# A nanobody interface on a Chromatiales glycosyltransferase-like domain

## The starting design

The target was a glycosyltransferase subfamily 4-like N-terminal domain-containing protein from Chromatiales, possibly just one domain of it.

Target sequence: MRKTDLAIGHINLAKSFDRTSESFVSLVEGLQEKGVAQHVLVRNATLAKKLDAMDDIAVGPVVRSAVMAYCLMPQLDIVHIHDMAAGQAGLLLALTRSIPFVLTHRGDFEGGTGALAQAIYRRASRIICCDDSEVSILRHLEPTLRIEIIPDIERSGAADAHLRVYQNSQRMPTAGSSGIQ

Starting nanobody, 125 residues: QVQLVESGGGSVQAGGSLRLSCAASGQTNSSSMLGWFRQAPGKEREGVAALFRFIGLIYYADSVKGRFTVSLDNAKNTVYLQMNSLKPEDTALYYCAAVNPGPGGSPGRLNKIYWGQGTQVTVSA

Here is the predicted structure of the unmutated complex.
């Protein structure tokens, strides 16, 4: 019995099953192989079926909106937001339930680039990019962002890199008791 | 306990308007969200518009922005959805929902979600 298991939520509101969906599945598989507890909410029904076939992954009902994902996400250590359409769910979870989130940036600012987008990026504990091509644009949006680069690499290495990001995002139950003799 | 009763649904031609009402009763002071969701036949329930009372945010789905307006009458505990410029793709069963946060610090604990029974909106071409 391991007493240090991390519990992760994923929200992925991509409409189509494409190569980013395959990368997402590979990440979930890699984290599962490392014993990470995962609760997944996705929009694409094909993606949901693929994930539901995997052992030990809690796949929720298909969701089409950030607000429905917010309603259905259980209390977890951290939530990973996989697209900007899901960004409002991350913001709402952080503001109303104190669940930190990390956000993967894929280049397009779906859902706008105004004050809401700035609030979402500012509140994310970390922003994950696959390379440095968008870093300068992101810093213009919000100069204080904590940006992590995780290249598209083999499954186990990608999972390890994500685990380090999740752990560094300051939502571990033991973090608040430092400084006791 | 929150009880929600929707009204105002009906049939209308494309381009028309409808106003939905949702009377909320019970322990509504604890509800962090009051809002509207919809479900078309064979599709998943989706969020349409929602008020997040304690943080002052209003959510609209991209498909309804500029056409729909959600509002709250605190005196009547009633949430409204004004739907203008209706399109056939707006045809759905519309639900009022309230969300009360679950207890803090309990991993795996879900929000408590209260649903009305729904009111049908049908938009013909």
């Amino acid at each position: 019995m391991r007493k240090t298991d991390l519990a992760i939520g994923h929200i992925n509101l991509a409409k189509s099953f494409d190569r980013t969906s395959e990368s997402f599945v590979s990440l979930v598989e890699g984290l599962q192989e490392k014993g990470v507890a995962q609760h997944v909410l996705v929009r694409n029904a094909t993606l949901a079926k693929k994930l539901d076939a995997m052992d030990d992954i809690a796949v929720g009902p298909v969701v089409r909106s950030a607000v429905m994902a917010y309603c259905l996400m259980p209390q977890l250590d951290i939530v990973h937001i996989h697209d900007m359409a899901a960004g409002q769910a991350g913001l709402l979870l952080a503001l109303t339930r104190s669940i930190p989130f990390v956000l993967t940036h894929r280049g397009d600012f779906e859902g706008g680039t105004g004050a809401l987008a700035q609030a979402i990026y500012r509140r994310a504990s970390r922003i994950i990019c696959c390379d440095d091509s968008e870093v300068s644009i992101l810093r213009h949006l919000e100069p204080t962002l904590r940006i992590e680069i995780i290249p598209d690499i083999e499954r186990s290495g990608a999972a390890d890199a994500h685990l380090r990001v999740y752990q560094n995002s300051q939502r571990m139950p033991t973090a608040g008791s430092s400084g006791i003799q | 306990q929150v009880q929600l009763v929707e009204s105002g649904g009906g049939s209308v031609q494309a381009g028309g308007s409808l106003r939905l009402s949702c009377a909320a009763s019970g322990q509504t002071n604890s509800s962090s969200m009051l809002g509207w969701f919809r479900q078309a036949p064979g599709k998943e329930r989706e969020g349409v518009a929602a008020l997040f009372r304690f943080i002052g945010l209003i959510y609209y789905a991209d498909s309804v922005k500029g056409r729909f307006t959600v509002s709250l009458d605190n005196a009547k505990n009633t949430v409204y959805l004004q739907m203008n410029s209706l399109k056939p793709e707006d045809t759905a069963l519309y639900y009022c929902a309230a969300v009360n946060p679950g207890p803090g610090g309990s991993p795996g604990r879900l929000n408590k979600i209260y649903w009305g029974q729904g009111t049908q909106v049908t938009v013909s071409a």

All structures and effects on binding described here were computed, and none was measured. Numbering is sequential along each chain, not by an antibody scheme.

The nanobody's framework residues Phe37, Arg45 and Trp115 lay against target Met68, with Phe37 also reaching Val67. Framework Glu44 rested on target Val62 and Arg64, and the Gly47 backbone hydrogen-bonded to target Ser65. From CDR2, Phe52, Ile55 and Tyr59 covered a largely nonpolar helical surface including target Val67, Tyr70, Leu92 and Leu95. CDR3 placed Val99 and Ile113 on target Cys71 and ran alongside target Pro74 and Gln75.

Every mutation was made in the nanobody, on the best design so far, called the baseline.

## The rim near Arg97 and Gln88

The effect of Asn111 to His on predicted binding was detrimental. In CDR3, the asparagine had hydrogen-bonded to the backbone of target Tyr70 and Cys71 and leaned on Arg97. The histidine design could not be placed reliably, so its contacts are unknown, though the ring may have been too bulky for this spot.

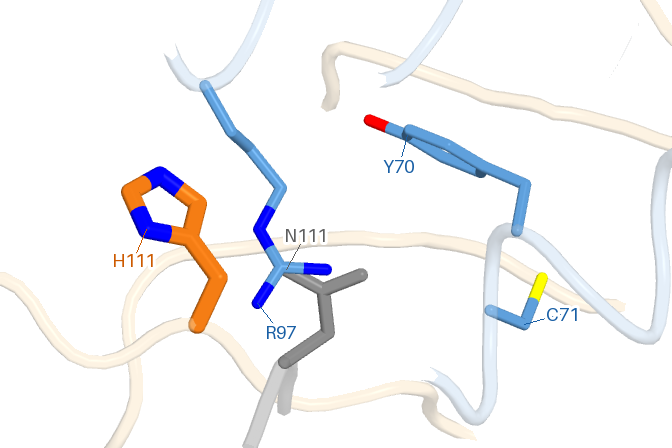
Asn111 to His, overlaid on the earlier pose near target Tyr70, Cys71 and Arg97, with the old side chain gray, the new one orange and target residues blue. In every panel, a dashed line is a polar contact in that particular model; the text follows the consensus of the predictions, so the two can differ.

In the Tyr59 to His design, the modelled association was far weaker than in the baseline. This CDR2 tyrosine had lain across target Val67 and Gln88, whereas histidine gave no dependable binding geometry. A smaller, more polar ring probably covers the valine less well.

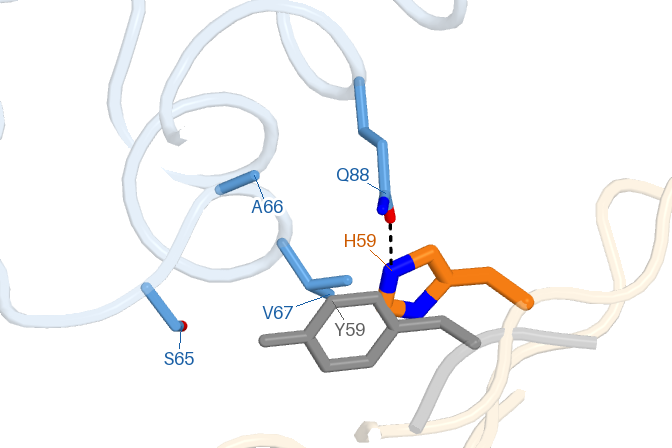
Tyr59 to His, with target Ser65, Ala66, Val67 and Gln88.

## CDR2 and the patch around Leu92

The Leu57 to Phe design was set against the baseline, and its predicted binding was superior. Leucine had only grazed target Leu92, while phenylalanine settled against it, although framework Glu44 lost contact with target Arg64. The longer, flat side chain presumably buried nonpolar surface that leucine could hardly reach. Phe57 entered the baseline.

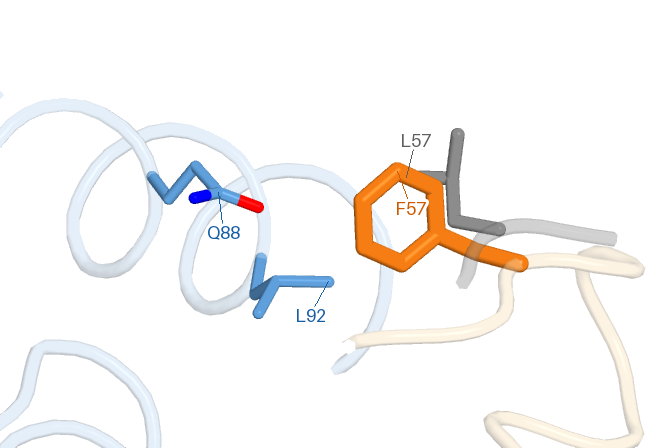
Leu57 to Phe, with target Gln88 and Leu92.

On evaluation, Ile55 to Thr seemed to hurt computed binding badly. Isoleucine had rested on target Leu95 and Thr96, and the threonine design found no convincing placement. Threonine keeps the branched shape but is shorter and carries a hydroxyl, likely a poor trade beside a leucine.

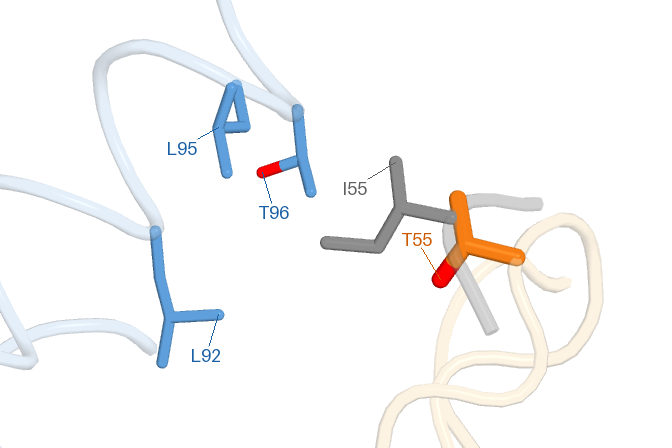
Ile55 to Thr, overlaid on the earlier pose, with target Leu92, Leu95 and Thr96.

The combined effect of Ile55 to Thr and Ser106 to Leu on predicted binding was strongly detrimental. Ser106, in CDR3, had merely brushed target Gln75, and again the complex was too uncertain to read. Because Thr55 alone had already done similar damage, this showed only that Leu106 did not rescue it.

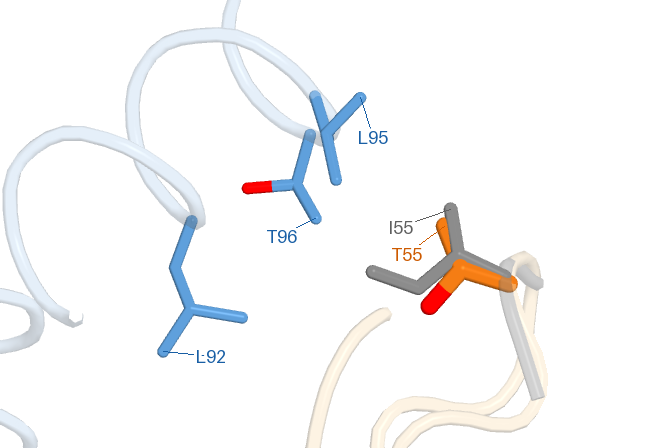
Ile55 to Thr from the paired design, overlaid on the earlier pose, with target Leu92, Leu95 and Thr96.

## CDR3 beside Pro74 and Gln75

With Pro107 to Gly, the modelled association was much weaker than in the baseline. The proline had made only marginal contact with target Gln75, yet its replacement left the docking unresolved. Contacts do not explain so large a loss. Proline restricts the backbone and glycine frees it, so CDR3 may have lost a useful shape.

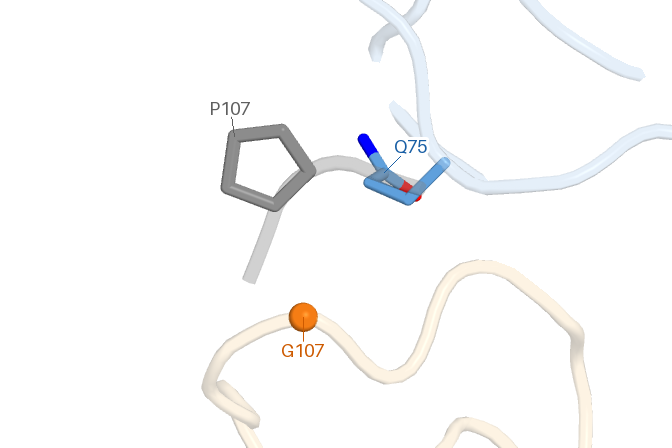
Pro107 to Gly, overlaid on the earlier pose, with target Gln75.

Compared with the baseline, the Leu110 to Ala design was superior in predicted binding. Leucine had pressed on target Pro74, whereas alanine just skimmed Pro74 and Arg97. The gains appeared elsewhere: Phe57 reached target Leu116, and Glu44 and Tyr59 regained contact with target Arg64 and Gln88, respectively. Removing bulk may have let the whole nanobody seat better. Ala110 was carried forward.

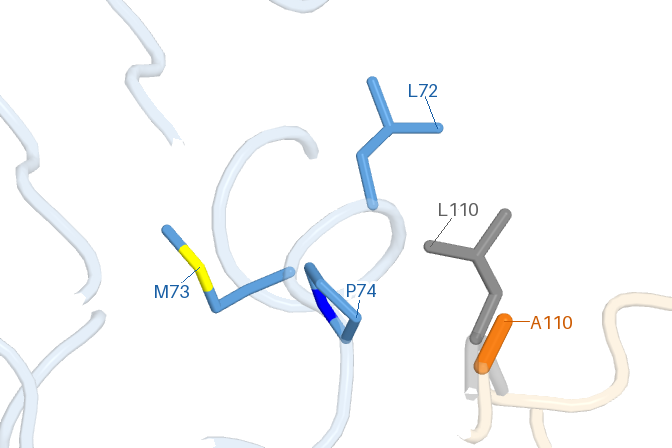
Leu110 to Ala, with target Leu72, Met73 and Pro74.

## The Val67 and Tyr70 surface

Phe52 to Ile appeared to harm computed binding severely. This CDR2 ring had spanned target Val67, Tyr70 and Leu92, and isoleucine yielded no trustworthy model of the complex. Both side chains are hydrophobic, which suggests that the breadth of the ring mattered, perhaps because it bridged separate stretches of helix.

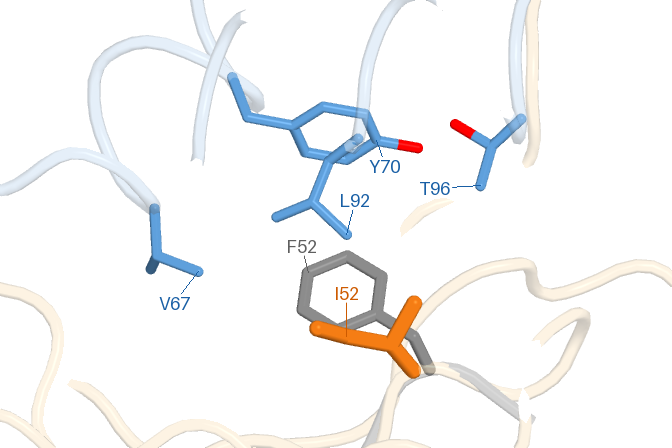
Phe52 to Ile, overlaid on the earlier pose, with target Val67, Tyr70, Leu92 and Thr96.

## The backbone contact at Gln75

The predicted effect of Gly108 to Pro on binding was unfavorable. The CDR3 glycine had shared a main-chain hydrogen bond with target Gln75, and proline, which has no amide hydrogen, lay against target Leu76 instead. The Gly47 bond to target Ser65 and the Phe57 contact with target Leu116 also disappeared. Stiffening the loop here may have shifted the nanobody as a whole.

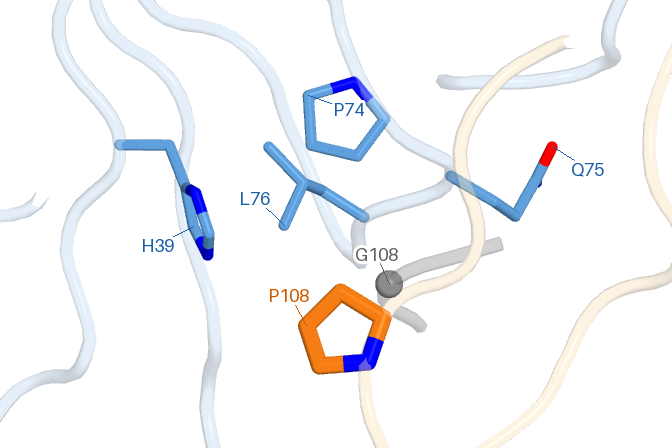
Gly108 to Pro, with target His39, Pro74, Gln75 and Leu76.

## Between Leu92 and Leu116

In the Phe57 to Asn design, the modelled association fell far below the baseline's. Phenylalanine had covered target Leu92 and Leu116, and with asparagine no arrangement was well supported. A short, polar amide would be expected to offer those leucines little.

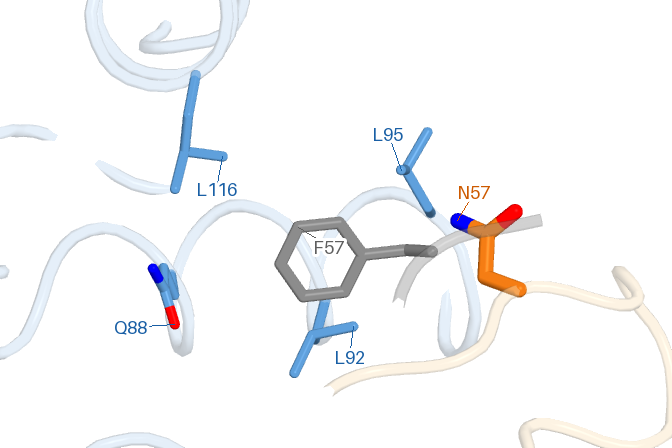
Phe57 to Asn, with target Gln88, Leu92, Leu95 and Leu116.

Set against the baseline, the Phe57 to Tyr design was inferior in predicted binding. Tyrosine stayed on target Leu92 and added a hydrogen bond to Gln88, but no longer reached Leu116. The hydroxyl may have drawn the ring toward the polar edge of the patch, where a hydrogen bond competing with water need not repay lost nonpolar contact.

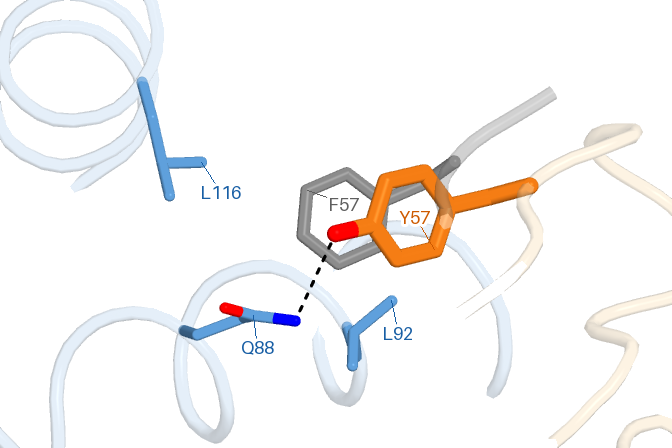
Phe57 to Tyr, with target Gln88, Leu92 and Leu116.

## CDR1 and CDR3 around Arg97

Taken together, Ser32 to Asp and Gly102 to Leu seemed neutral for computed binding. In CDR1, aspartate kept the serine's hydrogen bond to target Tyr70 and added a salt bridge to Arg97. Position 102, in CDR3, had no lasting target contact before or after. Ile113 gained contact with target Leu72, but Phe57 left target Leu116, and hydrogen bonds from Arg109 to target Gln75 and from Asn111 to target Arg97 were lost. Gains and losses may have cancelled, and neither mutation was kept.

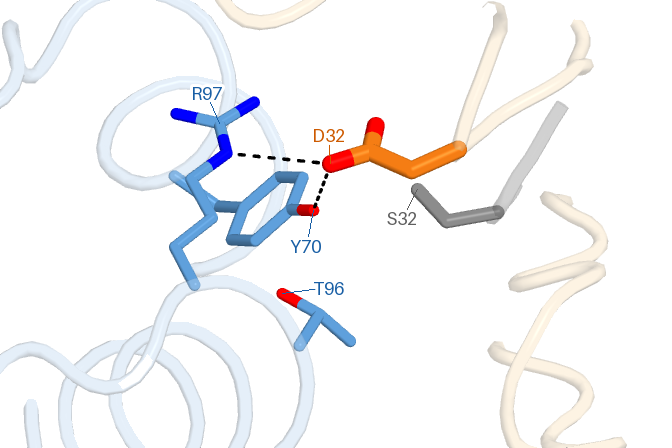
Ser32 to Asp, with target Tyr70, Thr96 and Arg97.

The joint effect of Ser32 to Leu and Arg109 to Gly on predicted binding was favorable. Leucine gave up the hydrogen bond to target Tyr70 and only lightly touched Tyr70, Thr96 and Arg97. In CDR3, glycine lost the main-chain bond to target Gln75 but retained the arginine's backbone bond to target Arg97. These contacts do not account for the improvement. Removing a positive charge near target Arg97 could have helped, but neither mutation was tested alone. Both joined the baseline.

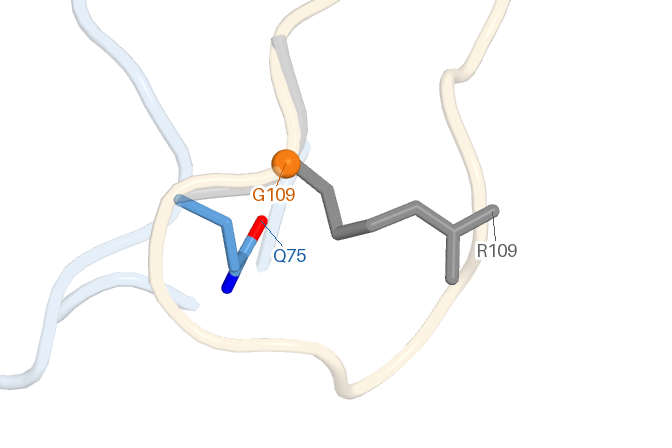
Arg109 to Gly, with target Gln75.

In the Asn111 to Val design, the modelled association was stronger than in the baseline. By this stage the asparagine both hydrogen-bonded to target Arg97 and rested on it, and valine kept only the packing. Arginine has a nonpolar stem, and a compact hydrocarbon side chain can plausibly lie against it without the cost of stripping water from an amide or the bulk of histidine. Val111 was retained.

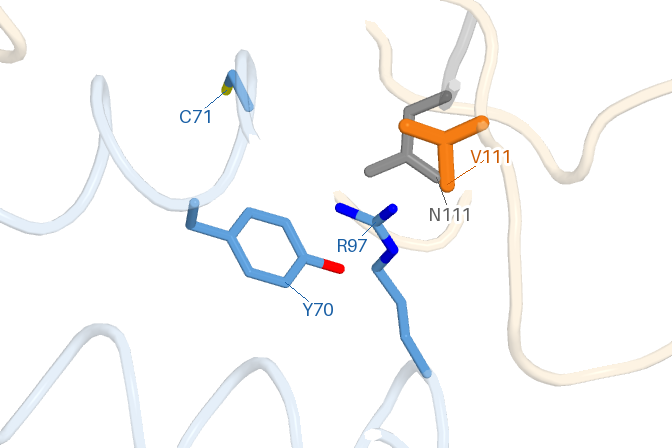
Asn111 to Val, with target Tyr70, Cys71 and Arg97.

The Val111 to Asp design was compared with the baseline, and its predicted binding was markedly inferior. Aspartate stayed against target Arg97 and formed a salt bridge with it, while Met33 in CDR1 lost contact with target Cys71. The ion pair probably did not repay the cost of partly burying a charge. Together with the histidine and valine results, this suggested a site suited to a small, nonpolar side chain.

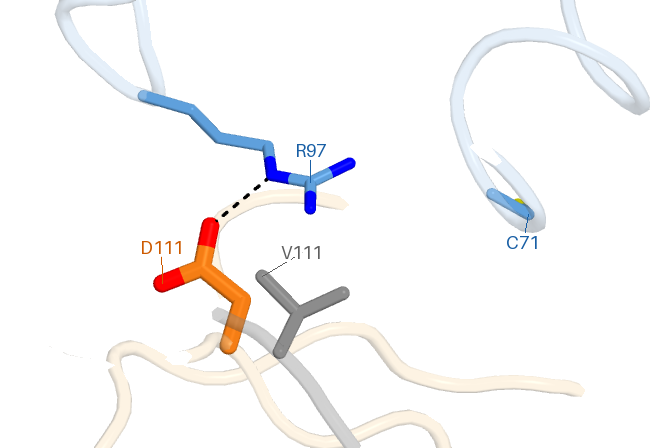
Val111 to Asp, with target Cys71 and Arg97.

## The resulting complex

The best design carried Ser32 to Leu, Leu57 to Phe, Arg109 to Gly, Leu110 to Ala and Asn111 to Val. Its predicted binding was far better than that of the starting design, and its interface was modelled with confidence.

Final sequence: QVQLVESGGGSVQAGGSLRLSCAASGQTNSSLMLGWFRQAPGKEREGVAALFRFIGFIYYADSVKGRFTVSLDNAKNTVYLQMNSLKPEDTALYYCAAVNPGPGGSPGGAVKIYWGQGTQVTVSA

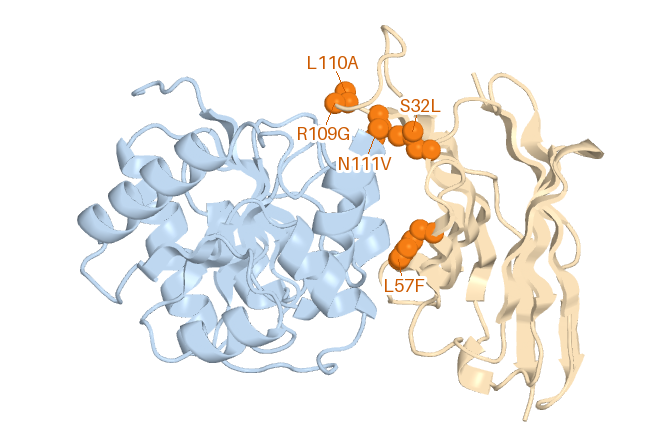
The whole final complex, with the target pale blue, the nanobody pale orange and side chains that differ from the start shown as orange spheres.

## What the target asks of a binder

The predictions favored broad nonpolar coverage of the target's helices, much of it from CDR2. The preferred nanobody residues were Phe52 over target Val67, Tyr70 and Leu92, Ile55 on Leu95 and Thr96, Phe57 between Leu92 and Leu116, and Tyr59 across Val67 and Gln88. Smaller or more polar replacements fared worse at each of these positions.

Nanobody Phe37, Arg45 and Trp115 surrounded target Met68, Met33, Val99 and Ile113 met target Cys71, and the Gly47 backbone bonded to target Ser65. These positions were never varied, so their importance is inferred from contacts alone.

In CDR3, the predictions favored keeping Pro107 and Gly108, with small, nonpolar side chains at 110 and 111. Leu32 and Gly109 were supported only as a pair. They argued against loosening the loop at 107, stiffening it at 108, or trading nonpolar packing for a polar contact: neither the added hydrogen bond to target Gln88 nor a salt bridge to target Arg97 came with better predicted binding.